Substitutions in a nanobody against a Micrococcales protein

The target is the methylated-DNA-[protein]-cysteine S-methyltransferase DNA binding domain-containing protein from Micrococcales.

Target sequence: MDDLRVERILRAVECVPRGRVATYGLIGKVVGEVPRVIGWTMHAWGSEQRWWRIVNAAGTIPGHTARALPHWRDEGLLAASASGVPGADVEPGAARVDLPRVLMEHQALERAWREATADLPSLEQIPGGPRR

Starting nanobody, numbered sequentially along the chain: QLQLVESGGGLVQAGGSLRLSCTASGRGYYMGWFRQGPGKEREFVARIVWSDGYTYYADSVKGRFTISRDNAKNTLYLQMNSLKSEDTAVYYCAARLRVIRFTVDGIDSWGKGTRVTVSS

Predicted complex (target, then binder):
Amino acid sequence: MDDLRVERILRAVECVPRGRVATYGLIGKVVGEVPRVIGWTMHAWGSEQRWWRIVNAAGTIPGHTARALPHWRDEGLLAASASGVPGADVEPGAARVDLPRVLMEHQALERAWREATADLPSLEQIPGGPRR
Amino acid sequence: QLQLVESGGGLVQAGGSLRLSCTASGRGYYMGWFRQGPGKEREFVARIVWSDGYTYYADSVKGRFTISRDNAKNTLYLQMNSLKSEDTAVYYCAARLRVIRFTVDGIDSWGKGTRVTVSS
Repeated sequence: MDDLRVERILRAVECVPRGRVATYGLIGKVVGEVPRVIGWTMHAWGSEQRWWRIVNAAGTIPGHTARALPHWRDEGLLAASASGVPGADVEPGAARVDLPRVLMEHQALERAWREATADLPSLEQIPGGPRR
Repeated sequence: QLQLVESGGGLVQAGGSLRLSCTASGRGYYMGWFRQGPGKEREFVARIVWSDGYTYYADSVKGRFTISRDNAKNTLYLQMNSLKSEDTAVYYCAARLRVIRFTVDGIDSWGKGTRVTVSS
């Protein structure tokens, strides 16, 4: 994957503010990539980014949920436990975010991303165009 | 390449404070600071996302150093408090045009550096 595609994806990740999350599908819809490409980019490049804010449709980050948990508590992202208290009785590996409450709105992410990428060339300006 | 000019280095007693400045001819996506102590390799200190002000710090300086910027003056700052002898180094302003590789090998523009000496 070329560096401009990675850059455009990671700038969308960085647009998700404290207190919100995005799904891989939402990021993909905004930047014009399928969710698998978003997942690969986060695996390859995401460790120095605000990675805990990007989750799957279940509100988890498979293989990394336990490491995300302190961030989720700090930012108020956790789903309610069986007792109704967010995060109170949750095994670290079983935690998830409260997607209905904290999912970033599509149009808000799209507006922030357009602003954040205004200084980048479009993918149409690269010889050969977008890669598949 | 951006032109980056640091100032504000000097001699200070342990526990003291200094404020470094870096005047820039333009902007990167990240702006930040590295340092190089005697006999050591250049290492990351702090960076800021210029557009929204989000900051990252090396663990060794968290809680003691604060990076900030002034958009109107194209100026980057590093407020250094509770200084220790291990903070003795030449401090370099750095700019990166991309999100990834805020590392010595990835930096797009470097300043000349400003020397900080912390005496015990």

All structures and effects on binding are computed rather than measured, with each outcome reflecting how a structure prediction model rates the interface.

The first mutant carries D52E. Nanobody D52 lies at the edge of contact with target E14 and R50. Predicted binding is far weaker than for the starting design, which remains the baseline. The model cannot place the mutant reliably. Glutamate keeps the negative charge but adds a methylene, so the position may be sensitive to side-chain length.

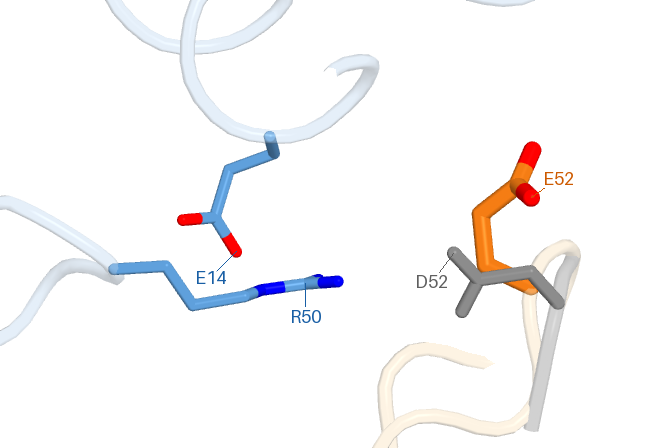
D52E laid onto the baseline pose, with the old side chain in gray, the new one in orange, and target E14 and R50 in blue. These views use one predicted model apiece and draw its polar contacts as dashes; the text goes by what most predictions agree on, which may be fewer bonds.

R98Y replaces a nanobody arginine that rests against E7, on a target helix. The mutant scores above the baseline and takes its place. Y98 still meets target E7 and also reaches L120, while the backbone of nanobody I100 gains a hydrogen bond to E7. The ring may offer the leucine a nonpolar surface and help seat the loop.

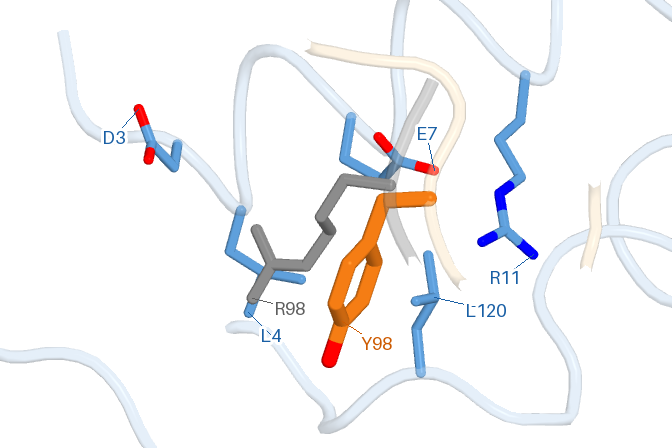
R98Y with target D3, L4, E7, R11 and L120.

I100V shortens a side chain in the same nanobody loop, where I100 lies against target D3 and W45 and bonds to E7 through its backbone. Predicted binding is weaker, so I100 stays. Valine keeps the bond but touches target V6 instead of D3 and W45, and nanobody Y54 picks up target W52. Isoleucine's extra carbon probably helps it reach the broad ring of W45.

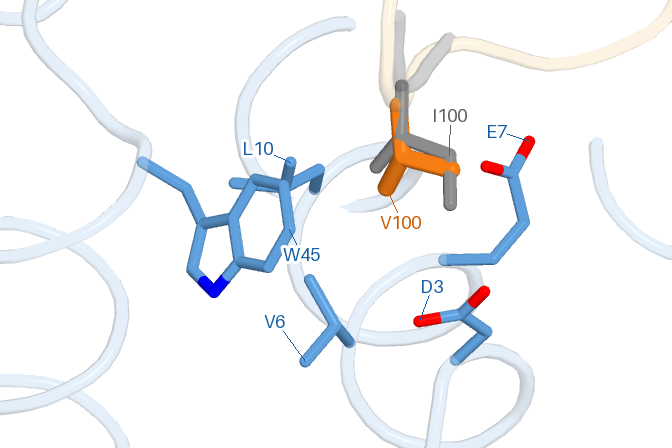
I100V with target D3, V6, E7, L10 and W45.

Y54Q puts a flexible amide in place of the nanobody ring that leans on R50, in a target loop. This mutant scores far below the baseline and is dropped. No dependable binding arrangement emerges. Aromatic rings pair well with the flat end of arginine, and glutamine may be a poor stand-in.

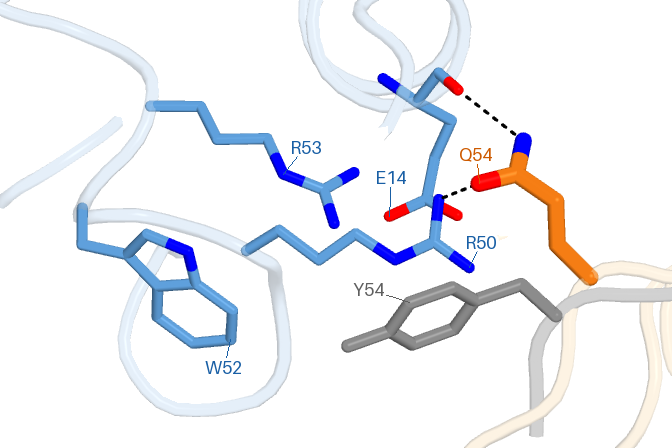
Y54Q with target E14, R50, W52 and R53.

Y30T changes a nanobody tyrosine that forms hydrogen bonds with target E14 and Q49. Predicted binding weakens, and Y30 is retained. Threonine makes no lasting contact, probably because its hydroxyl cannot reach as far. Nanobody Y56 also trades its hydrogen bond to target E14 for contact with E48, and nanobody Y54 meets target W52.

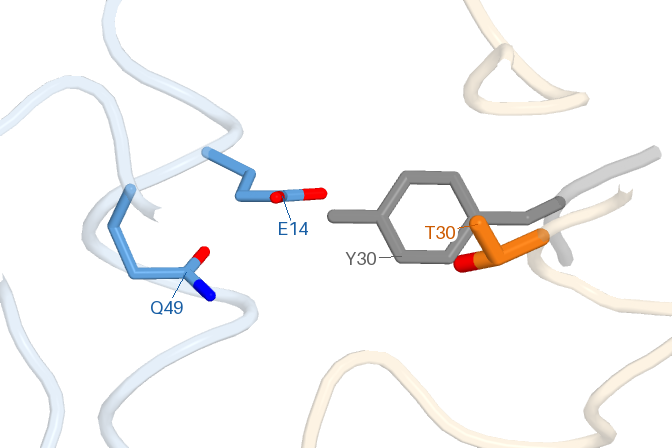
Y30T with target E14 and Q49.

G28A and Y98G are made together. Nanobody G28 has no consistent partner, whereas Y98 lies against target E7 and L120. The pair scores below the baseline and is set aside. A28 finds no partner either, and G98 only grazes target E7 and R11. Losing the ring or loosening the loop could explain the decline, although neither substitution is tested alone.

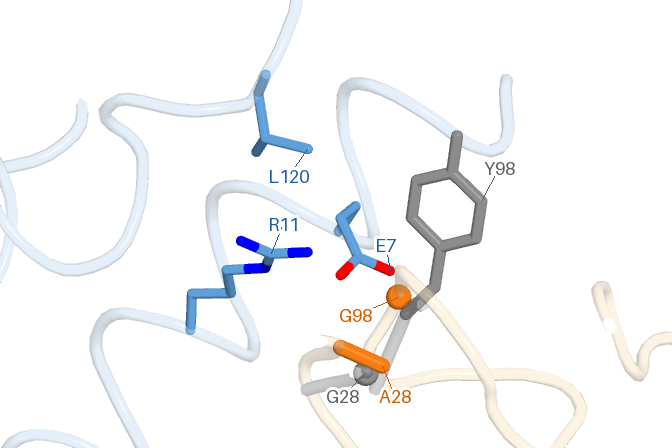
Y98G and G28A with target E7, R11 and L120.

D52N and Y54F alter two nanobody partners of target R50: in this baseline D52 forms a salt bridge with it, and Y54 rests against it. Predicted binding is far weaker, and neither is kept. The nanobody shifts, with N52 hydrogen bonding to target E14 and the E48 backbone, and F54 lying against E48, Q49 and W52. The bonds from nanobody Y30 to target Q49 and from nanobody I100 to target E7 disappear. Removing the charge may release R50, but the two effects cannot be separated here.

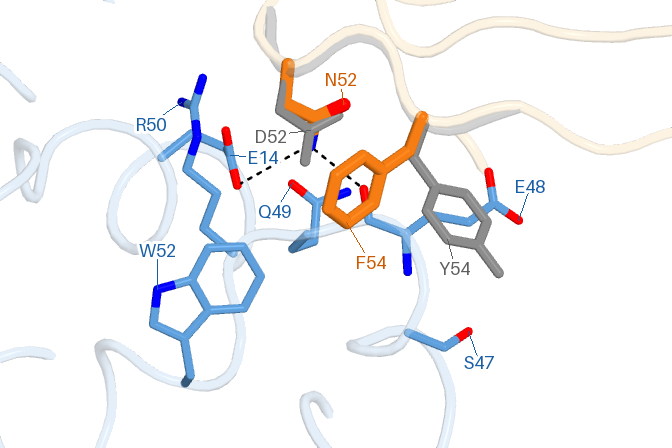
D52N and Y54F, with the baseline nanobody laid onto the mutant's pose, near target E14, E48, Q49, R50 and W52.

Y98E is combined with R101Y. Nanobody Y98 contacts target E7 and L120, while R101 forms a salt bridge with target D3 and lies along W45. The mutant falls far below the baseline and is discarded. Its placement is too uncertain to read contacts from. A negative charge beside target E7, a bulky ring in place of the salt bridge, or both could be responsible.

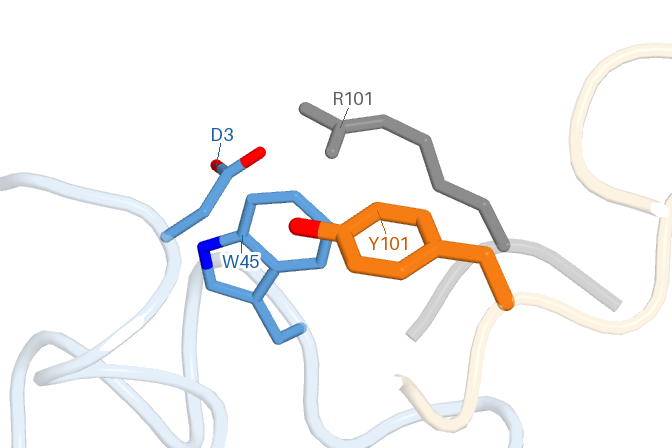
R101Y laid onto the baseline pose, with target D3 and W45.

Y29K replaces the nanobody ring that sits against R11 on the target helix. Predicted binding is much weaker, so Y29 stays. The model does not settle on a complex. Lysine removes an aromatic face and brings a positive charge toward an arginine, both plausibly unfavorable.

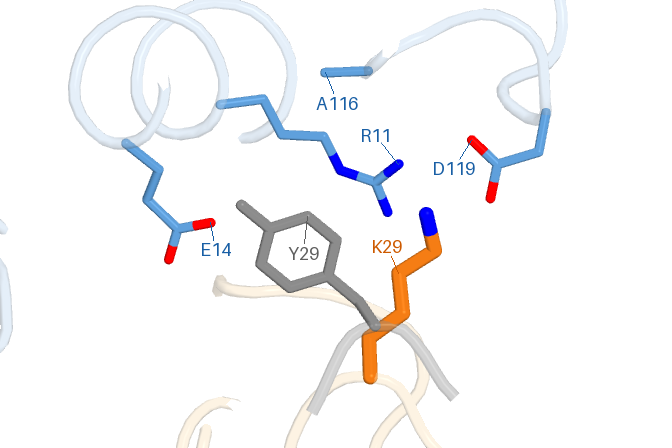
Y29K with target R11, E14, A116 and D119.

V99I adds a carbon to a nanobody residue that nestles among target E7, L10, R11 and E14, with its backbone bonded to E7. Predicted binding is stronger, and V99I joins R98Y in the baseline. Isoleucine has the same partners, so these alone do not explain the gain. It may fill the space along the helix more completely.

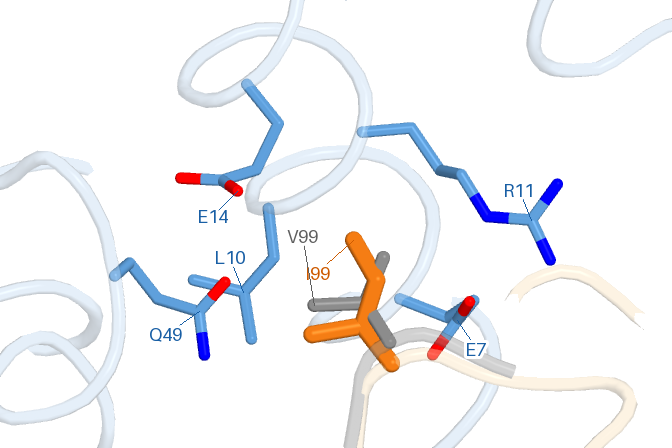
V99I with target E7, L10, R11, E14 and Q49.

Y29F and I99L remove the hydroxyl from the nanobody ring beside target R11 and move the branch point of the side chain lodged among E7, L10, R11 and E14. Together they score far below the baseline and are not adopted. No trustworthy pose is found. Both substitutions are conservative, which suggests that at least one site depends on fine chemical detail.

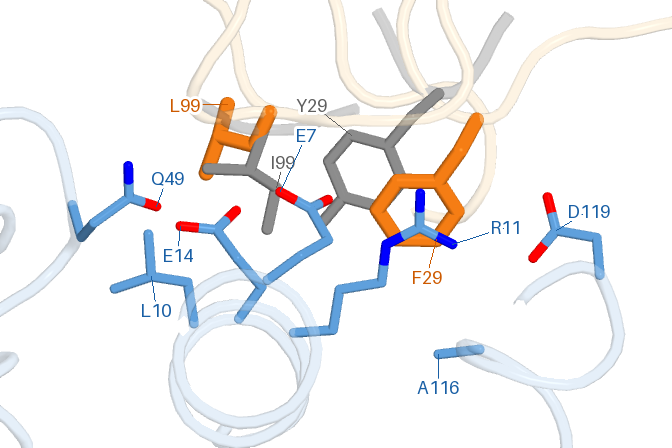
I99L and Y29F with target E7, L10, R11, E14 and nearby residues.

Y54F is paired with Y98S, changing the nanobody tyrosine on target R50 and the one on E7 and L120. Predicted binding is about the same, and the baseline stands. F54 keeps target R50 and adds W52, while S98 hydrogen bonds to E7. Nanobody I99 gains target Q49, but nanobody I100 loses its backbone bond to E7. The hydroxyl at 54 may be dispensable, and serine's bond may make up for the ring at 98, though a gain at one site could mask a loss at the other.

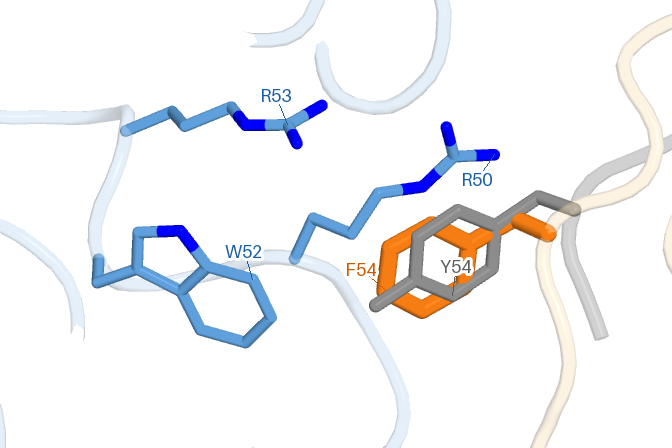
Y54F with target R50, W52 and R53.

D52G removes the nanobody side chain that forms the salt bridge to target R50. The mutant scores far below the baseline, so D52 remains. Glycine holds no stable contact, and the nanobody moves: its I99 leaves target E7, L10 and R11, while its R27 bonds to target D119 and the E115 backbone, close to the like charge of R11. Aspartate therefore seems to help orient the whole binder.

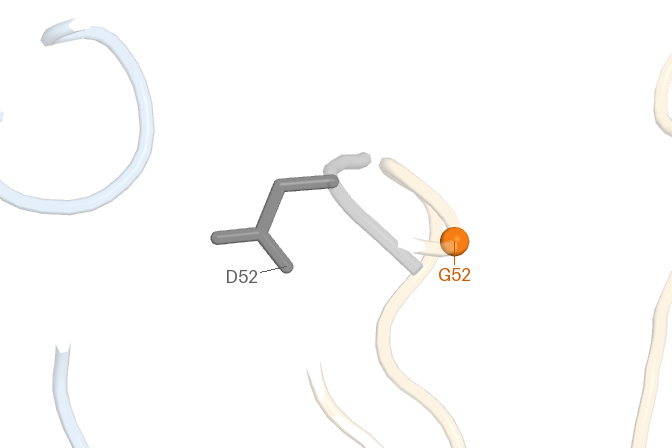
D52G, with the baseline nanobody laid onto the mutant's pose and no target residue near enough to draw.

Y54A and R101S trim the nanobody ring on target R50 and the arginine paired with target D3. Predicted binding drops steeply, and both are left behind. The model gives no reliable arrangement. The result resembles Y54Q, consistent with a need for the ring, although R101S may contribute.

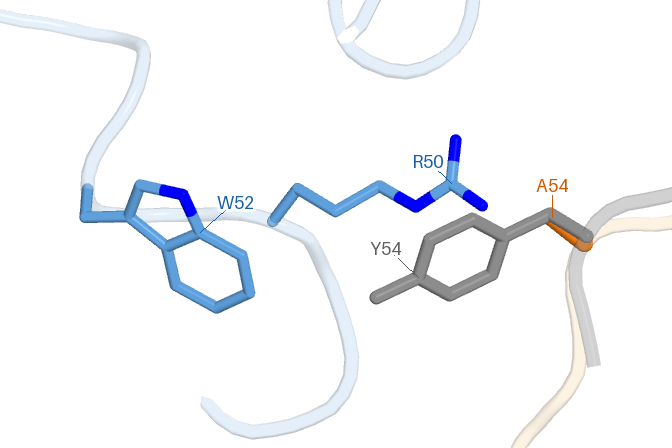
Y54A with target R50 and W52.

L97V is made with I99L. Nanobody L97 bonds to target R11 through its backbone, and I99 sits among target E7, L10, R11 and E14. This pair scores far below the baseline and is dropped. Both positions keep their backbone bonds, but L99 now presses only against L10. Leucine's shape may fit the helix poorly, as the other I99L mutant also suggests, but neither isolates it.

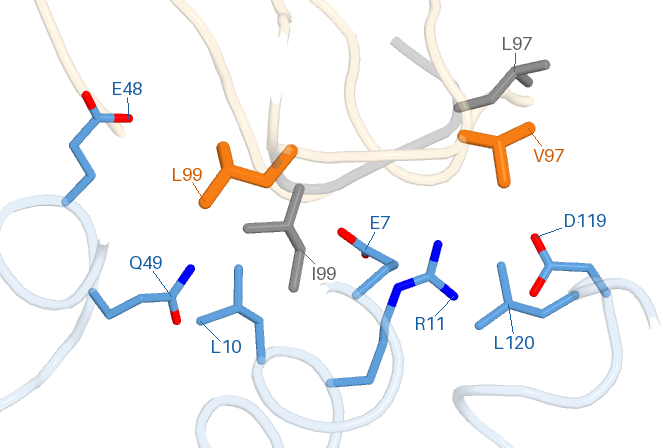
I99L and L97V with target E7, L10, R11, D119, L120 and nearby residues.

R101N puts a short, neutral amide where the nanobody has a salt bridge to target D3. Predicted binding is essentially unchanged, and the baseline keeps R101. N101 only brushes target D3 and W45. The bridge apparently adds little, perhaps because water competes for both charges.

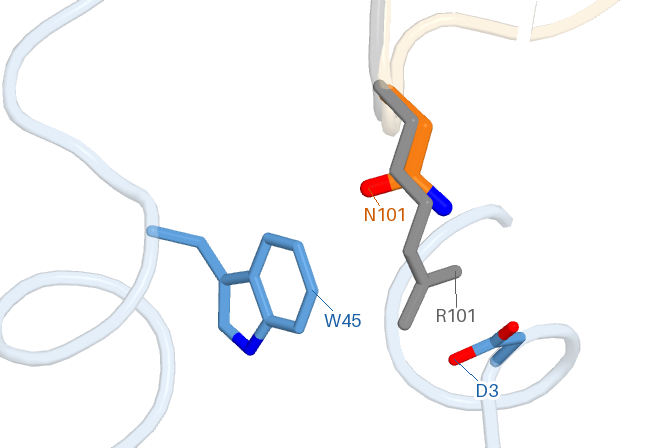
R101N with target D3 and W45.

Y54F and I99R alter the nanobody ring on target R50 and the isoleucine among E7, L10, R11 and E14. Predicted binding is far weaker, leaving the baseline as it is. The mutant's position on the target is unresolved. Since Y54F is tolerated alongside Y98S, I99R is the likelier cause: despite the nearby glutamates, a long, charged side chain may not fit against L10.

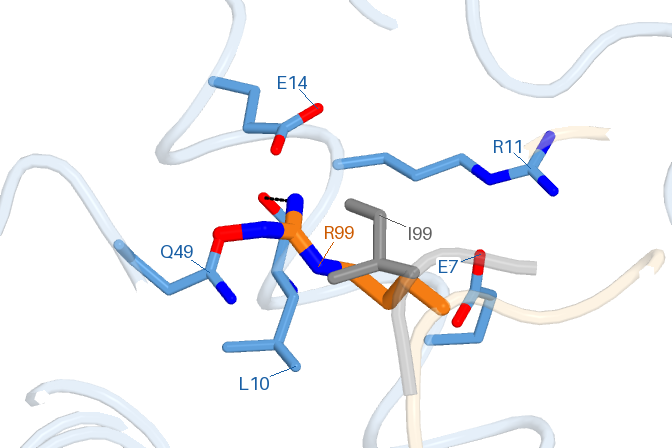
I99R with target E7, L10, R11, E14 and Q49.

V49T is combined with L97K. Nanobody V49 makes only glancing contact with target R50, and L97 holds target R11 through its backbone. The mutant scores above the baseline, and both substitutions are kept. T49 skims target E14 and R50, and K97 preserves the backbone bond. Nanobody Y56 gains contact with target E48, and nanobody I100 with target V6. Lysine may benefit from the negative charge of nearby target D119, but no salt bridge is seen, and neither substitution can be credited alone.

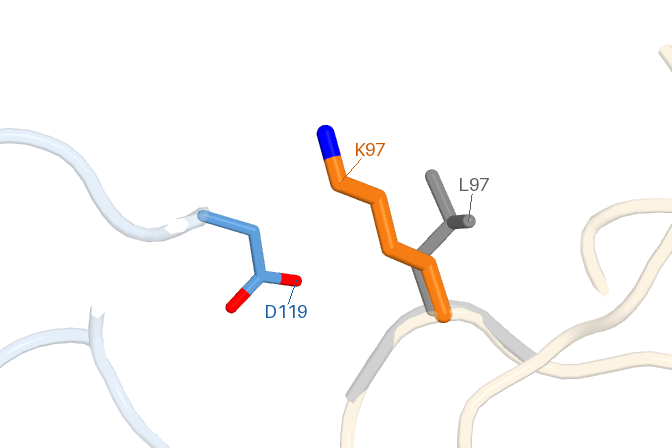
L97K with target D119.

The best design overall carries V49T, L97K, R98Y and V99I. Its interface is modelled with confidence, and its predicted binding is far stronger than that of the starting nanobody.

Final sequence: QLQLVESGGGLVQAGGSLRLSCTASGRGYYMGWFRQGPGKEREFVARITWSDGYTYYADSVKGRFTISRDNAKNTLYLQMNSLKSEDTAVYYCAARKYIIRFTVDGIDSWGKGTRVTVSS

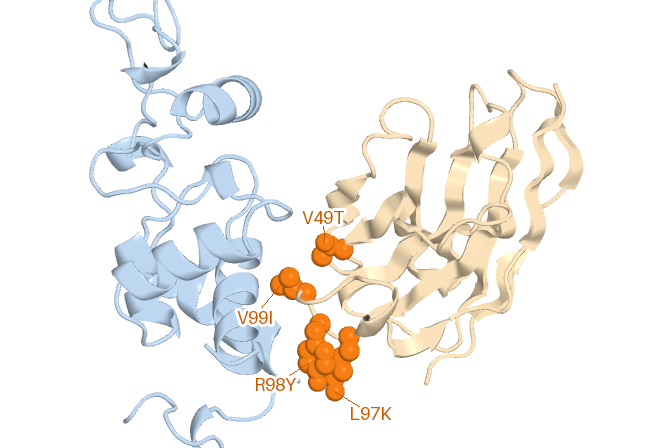
The whole final complex, with the target in pale blue, the nanobody in pale orange and the side chains that differ from the start as orange spheres.

The predictions favor a binder that holds both the target helix spanning E7 to E14 and the loop from E48 to R50. Along the helix, nanobody positions 97, 99 and 100 supply backbone hydrogen bonds to target R11 and E7. Isoleucine is the preferred side chain among those tried at both 99 and 100. Tyrosine at 98 outscores arginine, though serine is tolerated there together with Y54F, and lysine at 97 is favored in combination with threonine at 49.

Around this core, the predictions favor a tyrosine at nanobody position 29 against target R11, a tyrosine at 30 reaching Q49, and an aspartate at 52 with an aromatic ring at 54 to engage R50. Position 101 can give up its charge for asparagine at little predicted cost. The changes to avoid are lengthening or removing the aspartate at 52, losing the rings at 29, 30 or 54, and shortening 100. On the less direct evidence of paired substitutions, the predictions also disfavor asparagine at 52, glycine or glutamate at 98, and leucine or arginine at 99.